Shaping a nanobody against a bacterial PIN family protein

The surface this nanobody covers is built from several helical stretches and the loops beside them. It mixes aromatic and aliphatic side chains with accessible backbone groups and a few charges. It belongs to the target, a putative PIN family toxin component of a bacterial toxin-antitoxin system.

Target sequence: MKVILDSNVVMAGFLWPGICTRFFDLANSGQIDCFTSSDLIAEIDDVLHREQHAHHVTRTGLSAKQLVAHYRRFAQLIPARKLTEQICRDADDDAVLACALSAQASLIVTGDKDLRVLHPWRDIHILNPSQALRFIEAQATQK

Starting nanobody sequence: QVQLQESGGGLVQAGGSLRLSCAASGNTDSFYIMGWYRQAPGKEREFVAAILRDGYANYADSVKGRFTISRDNAKNTVYLQMNSLKPEDTAVYYCASGSLEYWGQGTQVTVSS

Modelled complex:
């Protein structure tokens, strides 16, 4: 299954215990194929540098750059074409949709309501982390 | 309620070795990043080592080549093997999650000259 993780899901997977960490485990084991783009990598780096998160990142003993490099070990970087029209209020959210189209992804994992209200979008599921994990697990039992 | 419990501290001669353990319990979800920190008397807490769930490890320059961090993901346990110990390694050693929202109570390591 081809999956896109939004930037806050990636940050939460690194910094906090919980369900977002499981997507890293699934990608590392090959149970999902995780994809990213240059725009999404830049957004992840930006999120990790925000003031409310900077001290959490510093305390890991790793830089935001090192965390991004680790994410790239299991998230395949692809060229993603920009959308021909703005879909979301925030153009940064359109980068998630563009990456999902270019990867031919089945699933976007996000807590962002502006993305989730589009679900389903062009046969792409847009689910929060809890829903996404259940969806992945349900697909695994149907193979 | 996540709980972190350190063990393995003690008194050791300079040049000796110790192995610290940290067991995580409570919340069944794993932490992606676990680490060791230390605080010497009158000093600020400093980073020692971190390990990611995939096994990638990072070390403070002062411990590289002497300390090895490892983890057993099935047991939610993190280890710190400390070799070639020096008096300046004397501190309380804390296990922590990567965000440092969860800490152990610490284990004392004392290295005599």
């Amino acid at each position: 299954m081809k999956v896109i993780l939004d930037s806050n899901v990636v940050m939460a997977g690194f910094l906090w215990p919980g369900i977002c960490t499981r997507f890293f485990d699934l990608a590392n084991s090959g149970q999902i194929d995780c994809f990213t783009s240059s725009d999404l990598i830049a957004e992840i780096d930006d999120v990790l540098h925000r003031e409310q998160h900077a001290h959490h990142v510093t305390r890991t003993g790793l830089s935001a750059k090192q965390l991004v490099a680790h994410y790239r070990r299991f998230a395949q970087l692809i060229p993603a074409r920009k959308l021909t029209e703005q879909i979301c209020r925030d153009a940064d959210d359109d980068a998630v949709l563009a990456c999902a189209l270019s990867a031919q992804a089945s699933l976007i994992v996000t807590g962002d309501k502006d993305l989730r209200v589009l679900h389903p979008w062009r046969d792409i599921h847009i689910l929060n982390p809890s829903q996404a994990l259940r969806f992945i697990e349900a697909q695994a039992t149907q193979k | 309620q996540v709980q972190l419990q350190e063990s393995g501290g003690g008194l050791v001669q300079a040049g000796g070795s110790l192995r610290l353990s940290c067991a995580a319990s409570g919340n069944t979800d794993s932490f992606y990043i676990m680490g060791w920190y230390r605080q010497a008397p009158g000093k600020e807490r400093e980073f020692v080592a971190a390990i990611l769930r995939d096994g990638y490890a990072n070390y403070a320059d002062s411990v590289k080549g002497r300390f090895t961090i490892s983890r057993d993901n099935a047991k939610n346990t993190v280890y710190l093997q400390m070799n070639s110990l020096k008096p300046e390694d004397t501190a309380v050693y804390y296990c922590a999650s990567g965000s440092l929202e969860y800490w152990g109570q610490g284990t004392q390591v004392t290295v005599s000259s």

All structures and effects here are computed by modelling the interface, not measured. Residues are numbered sequentially along each chain, without an antibody numbering scheme.

In the starting model, the binder's CDR1 places F31 on target P17, Y32 on target F14, T21 and F24, and I33 on target F14 and T60. In CDR2, L52 and Y56 lie against target H70, R53 forms a salt bridge with target D25, and N58 hydrogen bonds to the backbone of target G61. Framework residues Y37 and F47 meet target R59 and G61, respectively, while CDR3 makes backbone hydrogen bonds through G98 and S99.

Every edit is in the binder. Each mutant is made from, and compared with, the best design so far, called the baseline.

The predicted annotation for S99Y/E101P is strongly affinity-enhancing. In CDR3, serine 99 touches target L15 and H56. Tyrosine still hydrogen bonds to the L15 backbone but lies against target W16 and P17, ring-shaped partners that suit an aromatic side chain. Position 101 has no lasting contact before or after, though proline may stiffen the loop. Binder Y37, R53 and S97 also gain hydrogen bonds. Both edits enter the baseline, with their shares of the credit unknown.

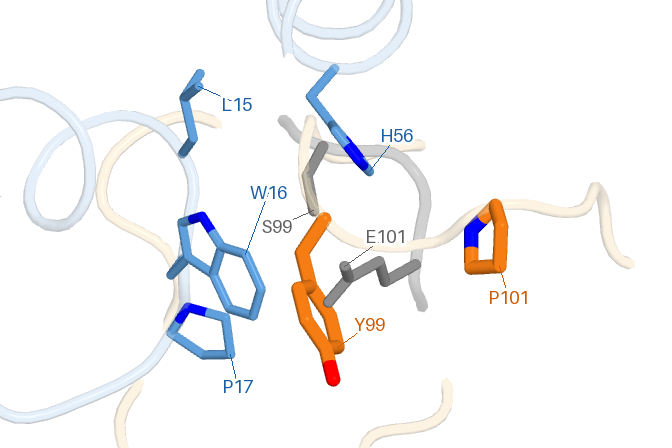
S99Y/E101P near target L15, W16, P17 and H56, with old side chains in gray, new ones in orange and target residues in blue. Each close-up shows one of several predicted models, with close polar atoms joined by dashes; the text counts only contacts that most of the models share.

Mutant D29L/L52V/Y56F is annotated as affinity-enhancing in the prediction. In CDR1, an aspartate that only grazes the target becomes a leucine resting on target G18 and R22. In CDR2, the smaller V52 keeps target H70 but releases L62, while F56 extends from H70 to L62 and R73. A better fit of nonpolar surfaces plausibly outweighs the contacts lost by binder F31 and Y37. All three edits are carried forward.

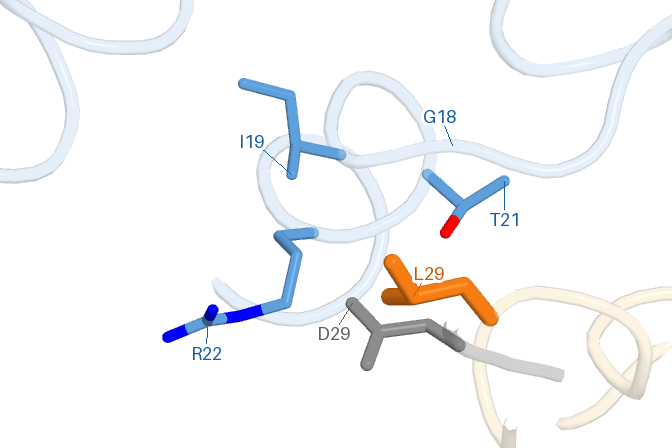
D29L beside target G18, I19, T21 and R22.

Following L29P, the complex is predicted to be much less stable. Leucine's packing against target G18 and R22 gives way to a glancing contact with P17 and G18. Binder Y99 also loses a hydrogen bond to the backbone of target G13, gained with the previous mutant. Proline reaches less far and restricts the backbone, so it may shift how CDR1 sits. L29 stays.

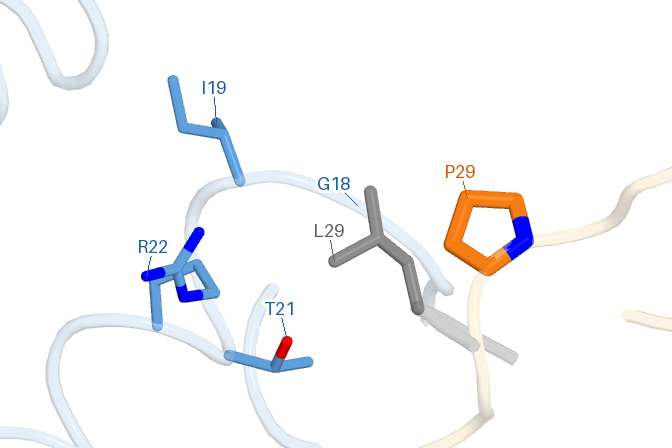
L29P with target G18, I19, T21 and R22.

For predicted binding, F56G is very harmful. The CDR2 phenylalanine spans target L62, H70 and R73, and with glycine the model finds no reliable placement for the binder. Removing the ring probably leaves a gap and loosens the loop, so the baseline keeps F56.

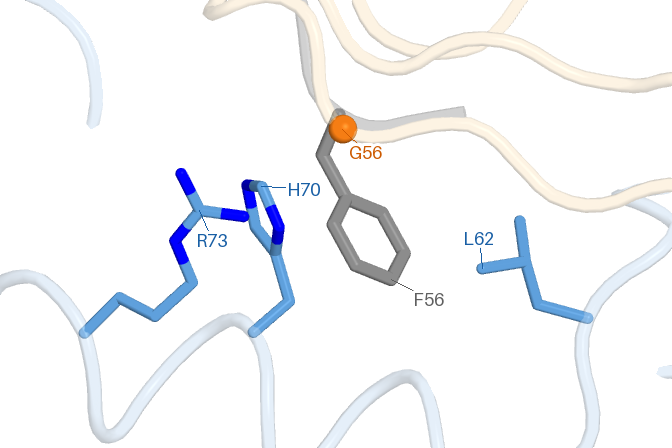
F56G facing target L62, H70 and R73.

With L29I/I33L/G98S, predicted binding goes down sharply. In the baseline, L29 rests on target G18 and R22, I33 on target T60 and L62, and G98 skims target H56, R59 and T60. The mutant's binding geometry is too uncertain to read. Altered branching or an added side chain could spoil a close fit, but no single edit can be blamed, and none is kept.

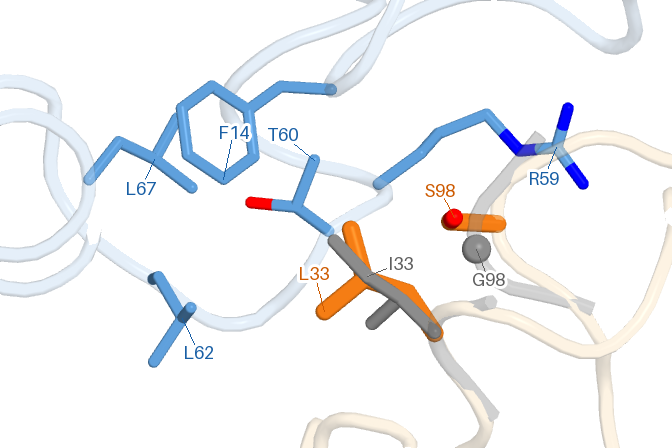
I33L/G98S near target F14, R59, T60 and L62.

The predicted annotation for Y99L is roughly affinity-neutral. Leucine retains target W16 and P17 but gives up tyrosine's wider packing and its bond to target G13. A backbone hydrogen bond to target R59 appears, and binder D54 trades a hydrogen bond with target H70 for a salt bridge with R73. These gains may offset the losses. The baseline retains Y99.

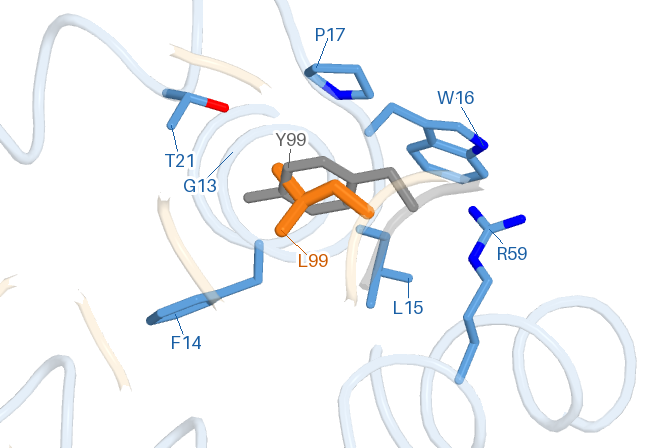
Y99L among target G13, W16, P17 and R59.

Mutant S97G/L100R is annotated as strongly lowering predicted affinity. Both original CDR3 residues brush target R59, and L100 also brushes target P17. No dependable pose emerges for the mutant, which is dropped. Arginine might repel R59 and glycine might make the loop too mobile, but both ideas are conjecture.

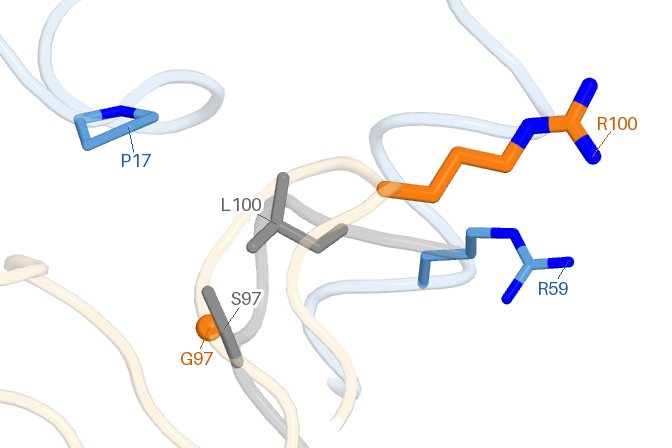
S97G/L100R near target P17 and R59.

Following Y32F/R53E, the modelled complex is far less stable. Phenylalanine lacks the hydroxyl with which Y32 can hydrogen bond to target H70, and glutamate puts a negative charge where R53 pairs with target D25. Repulsion is a reasonable suspect, although the edits are not separated and the mutant cannot be placed with confidence. Neither is kept.

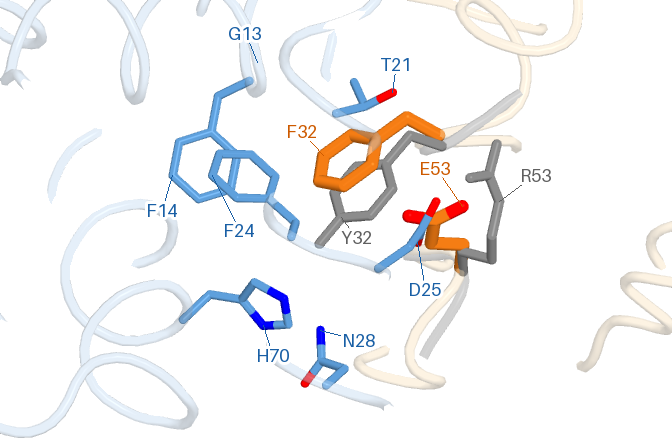
Y32F/R53E laid onto the baseline pose, with target F24, D25 and H70.

For binding to the target, F56L/N58R/Y99R is predicted to be very harmful. It removes the rings covering target L62, H70 and R73 and the patch around target W16. It also replaces N58, which hydrogen bonds to target G61 and Q66. The new contacts are unresolved, but long, charged arginines may fit poorly at these sites. The baseline is unchanged.

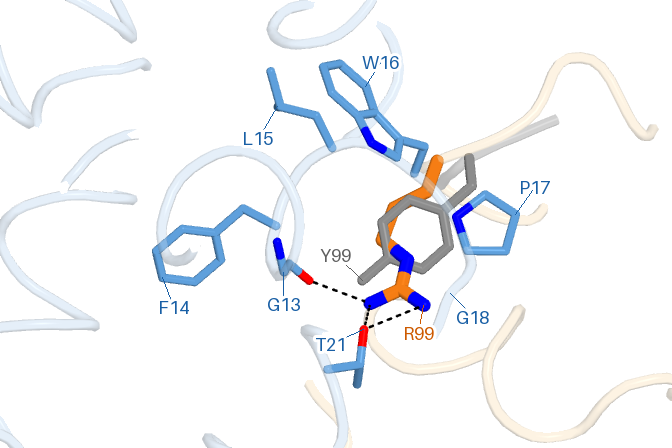
Y99R beside target F14, L15, W16 and P17.

With S97Y, expected binding falls steeply. Serine lightly touches target R59, whereas the much larger tyrosine finds no consistent partner. Elsewhere, some contacts appear, but binder L29 loses target R22, A50 loses target G61, and N58 loses its bond to target Q66. The harm may therefore be indirect, through a shift in how the binder sits. S97 stays.

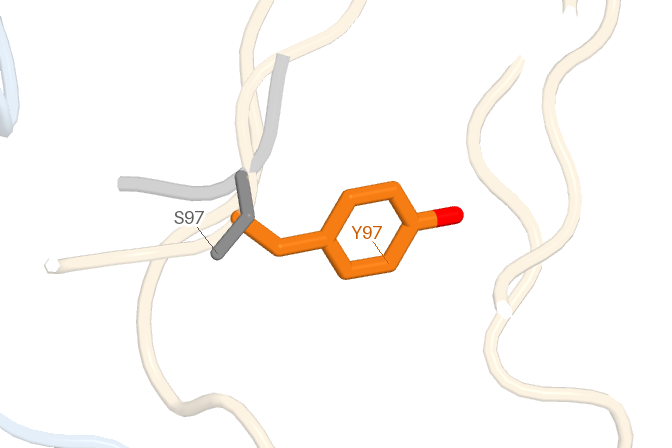
S97Y, with no target residue close enough to be drawn.

The predicted annotation for D54F is affinity-enhancing. This CDR2 aspartate hydrogen bonds to target H70, while phenylalanine instead lies against target D25 and N28, and nearby binder F56 picks up target Q66. Even polar residues offer surface for a ring to cover, and removing a negative charge near D25 may also help. F54 joins the baseline.

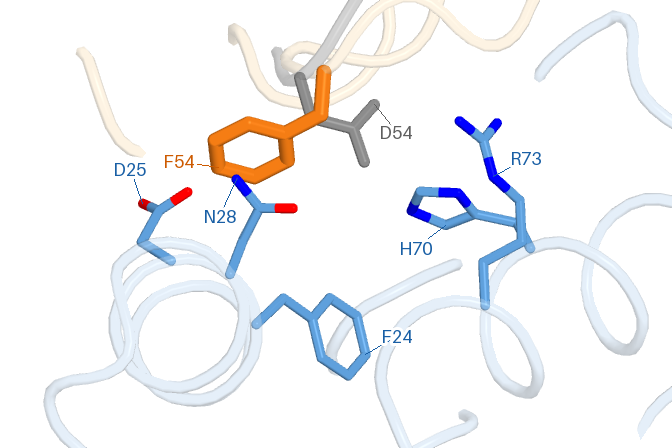
D54F with target D25, N28, H70 and R73.

Mutant Y99F is annotated as strongly affinity-lowering in the model. The ring still meets target L15, W16 and P17, but the bond to the G13 backbone and the packing on F14 and T21 disappear. The hydroxyl may anchor an aromatic ring in this site. It cannot be a universal requirement, since leucine, with different contacts, is tolerated in the earlier baseline. Y99 stays.

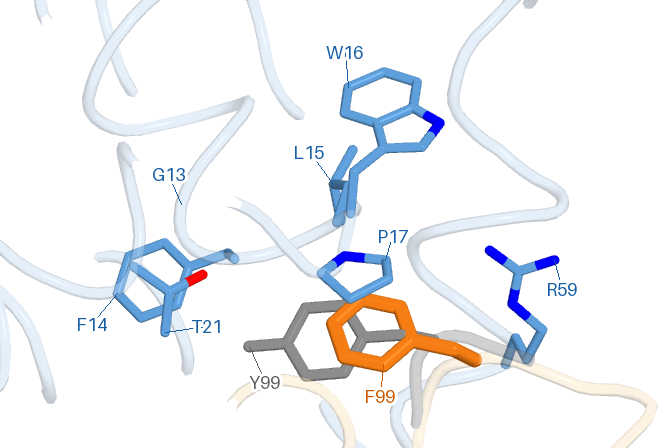
Y99F among target G13, F14, W16, P17 and T21.

Following L29F/F54A/F56L, the complex is expected to be much less stable. F29 keeps target G18 but exchanges R22 for I19. A54 hardly reaches the target, and L56 touches target H70 in place of L62, Q66 and R73. Thinner CDR2 packing is a likely cause, though the CDR1 edit could contribute. All three are discarded.

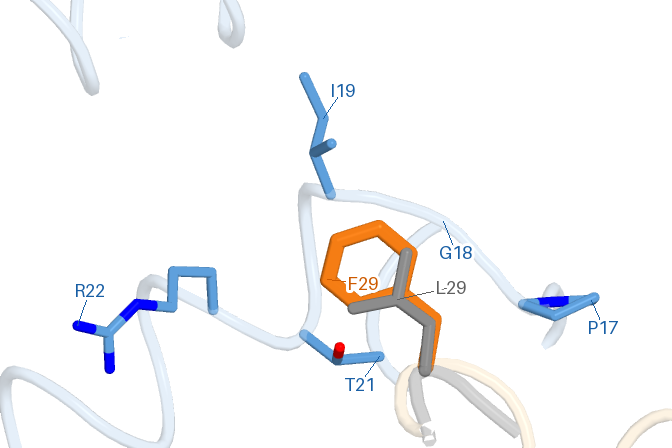
L29F beside target G18, I19 and R22.

For modelled binding, I33L/F54D/Y99T is very harmful. The edits reshape the side chain on target T60 and L62, undo the favorable phenylalanine on target D25 and N28, and put a short threonine where tyrosine covers the W16 patch. Lost packing is plausible, but there is no trustworthy structure to confirm it. The baseline holds.

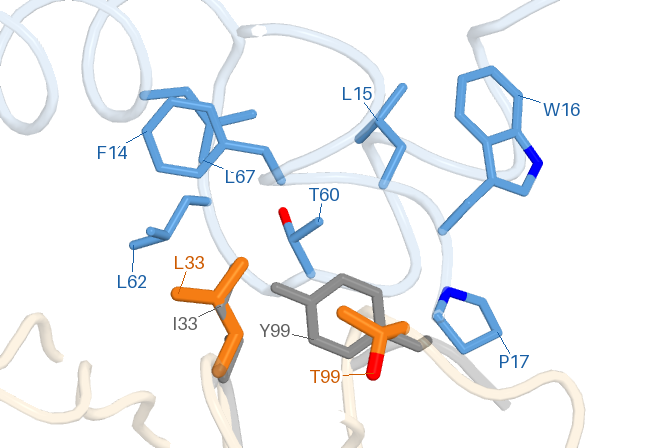
I33L/Y99T near target W16, P17, T60 and L62.

With I33A/R53H/L100F, computed binding drops a long way. Alanine shortens the side chain resting on target T60 and L62. Histidine, shorter than arginine and mostly neutral, is unlikely to preserve the salt bridge to target D25, while F100 adds bulk at a marginal contact. The binder's placement becomes uncertain, leaving these effects unresolved, and the edits are dropped.

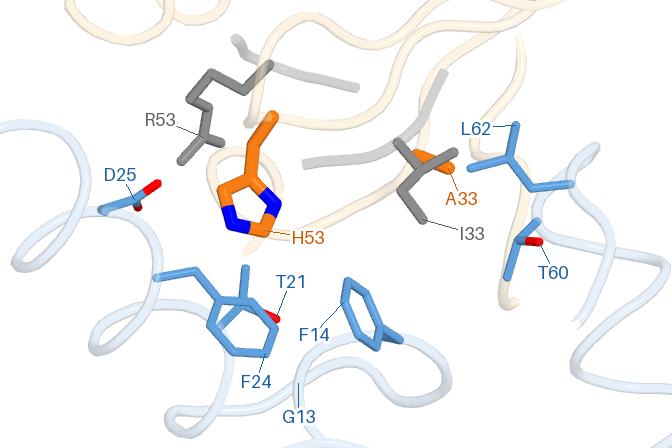
I33A/R53H with target F14, D25, T60 and L62.

The predicted annotation for G98L/L100N is strongly affinity-reducing. Baseline G98 only skims target R59 and T60, and L100 skims target P17 and R59. Such light contacts do not explain the loss, and the mutant has no clear bound arrangement. CDR3 may need glycine's small size or backbone freedom to hold its shape. Neither edit is retained.

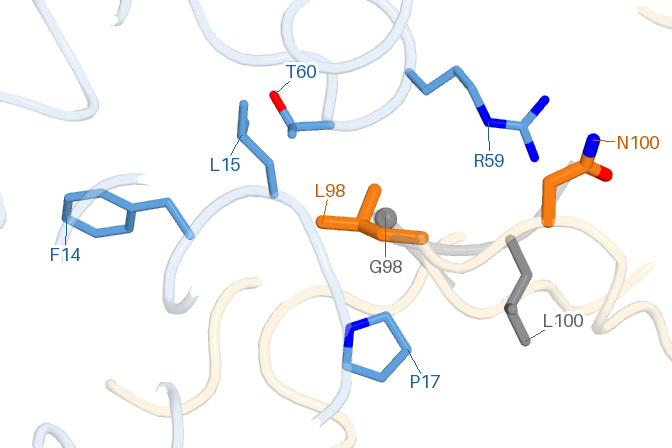
G98L/L100N near target P17, R59 and T60.

Mutant L29S/Y32Q is annotated as greatly lowering predicted affinity. Serine gives up leucine's packing on target G18 and R22. Glutamine loses target H70 but touches F14 and F24 and hydrogen bonds to T21 and D25. Binder F56 and N58 also lose target R73 and Q66, respectively. The new hydrogen bonds apparently fail to repay these losses, perhaps because polar groups must shed water to form them. The baseline stands.

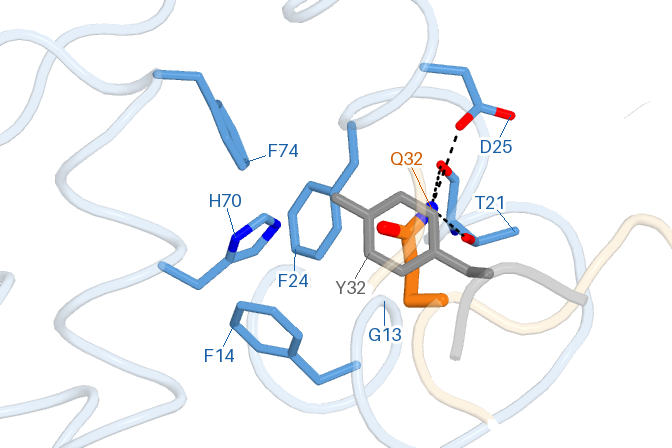
Y32Q among target F14, T21, F24, D25 and H70.

Following L100W, the predicted complex is far less stable. Unlike the lightly touching leucine, tryptophan lies against target R59 and adds a backbone hydrogen bond to it. However, binder F56 loses target R73 and binder Y99 loses target T21. The bulky ring may gain its local contact at the expense of the wider fit, and it is not kept.

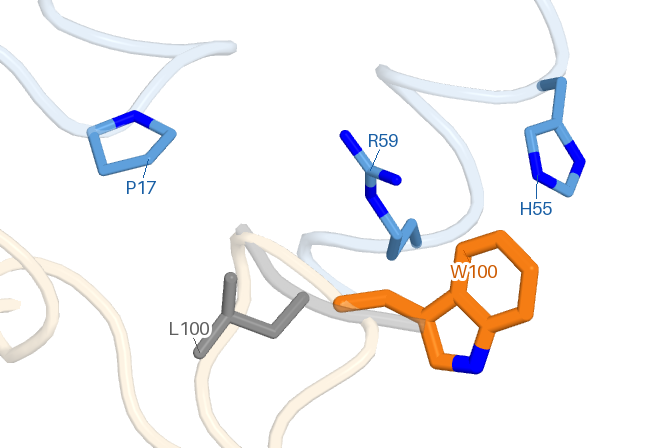
L100W beside target P17, H55 and R59.

The best design overall carries D29L/L52V/D54F/Y56F/S99Y/E101P and is predicted to bind far better than the starting nanobody, with a confidently modelled interface.

Final sequence: QVQLQESGGGLVQAGGSLRLSCAASGNTLSFYIMGWYRQAPGKEREFVAAIVRFGFANYADSVKGRFTISRDNAKNTVYLQMNSLKPEDTAVYYCASGYLPYWGQGTQVTVSS

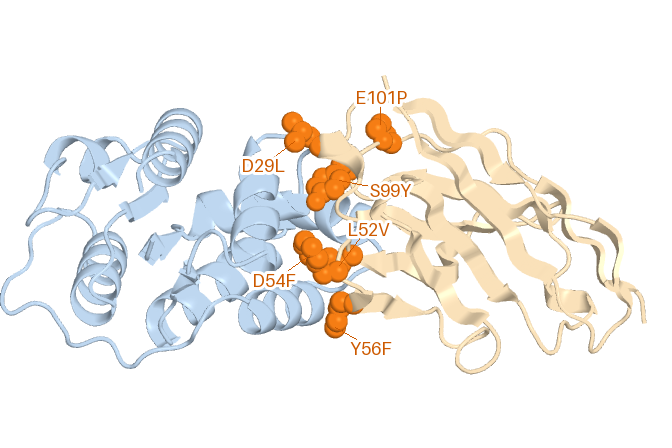
The whole final complex, with the target in pale blue, the binder in pale orange and side chains that differ from the start as orange spheres.

For this target, the predictions favor broad nonpolar packing held in place by specific polar contacts. In CDR1, that means leucine at 29 on target G18 and R22, tyrosine at 32 on target T21, F24 and H70, and isoleucine at 33 on target T60 and L62. In CDR2, it means a compact V52 on target H70, a positive R53 opposite target D25, rings at 54 and 56, and N58 bonding to target G61 and Q66. Binder Y37, F47 and A50 support the contact around target R59 and G61. In CDR3, tyrosine at 99 both covers the W16 patch and bonds to the backbone of target G13.

Single edits give the clearest things to avoid: the predictions disfavor proline at 29, glycine at 56, phenylalanine at 99, and large aromatics at the marginal positions 97 and 100. Combined edits suggest, less directly, preserving Y32, I33, R53, N58 and G98. A new contact is favored mainly when the rest of the interface stays well seated around it.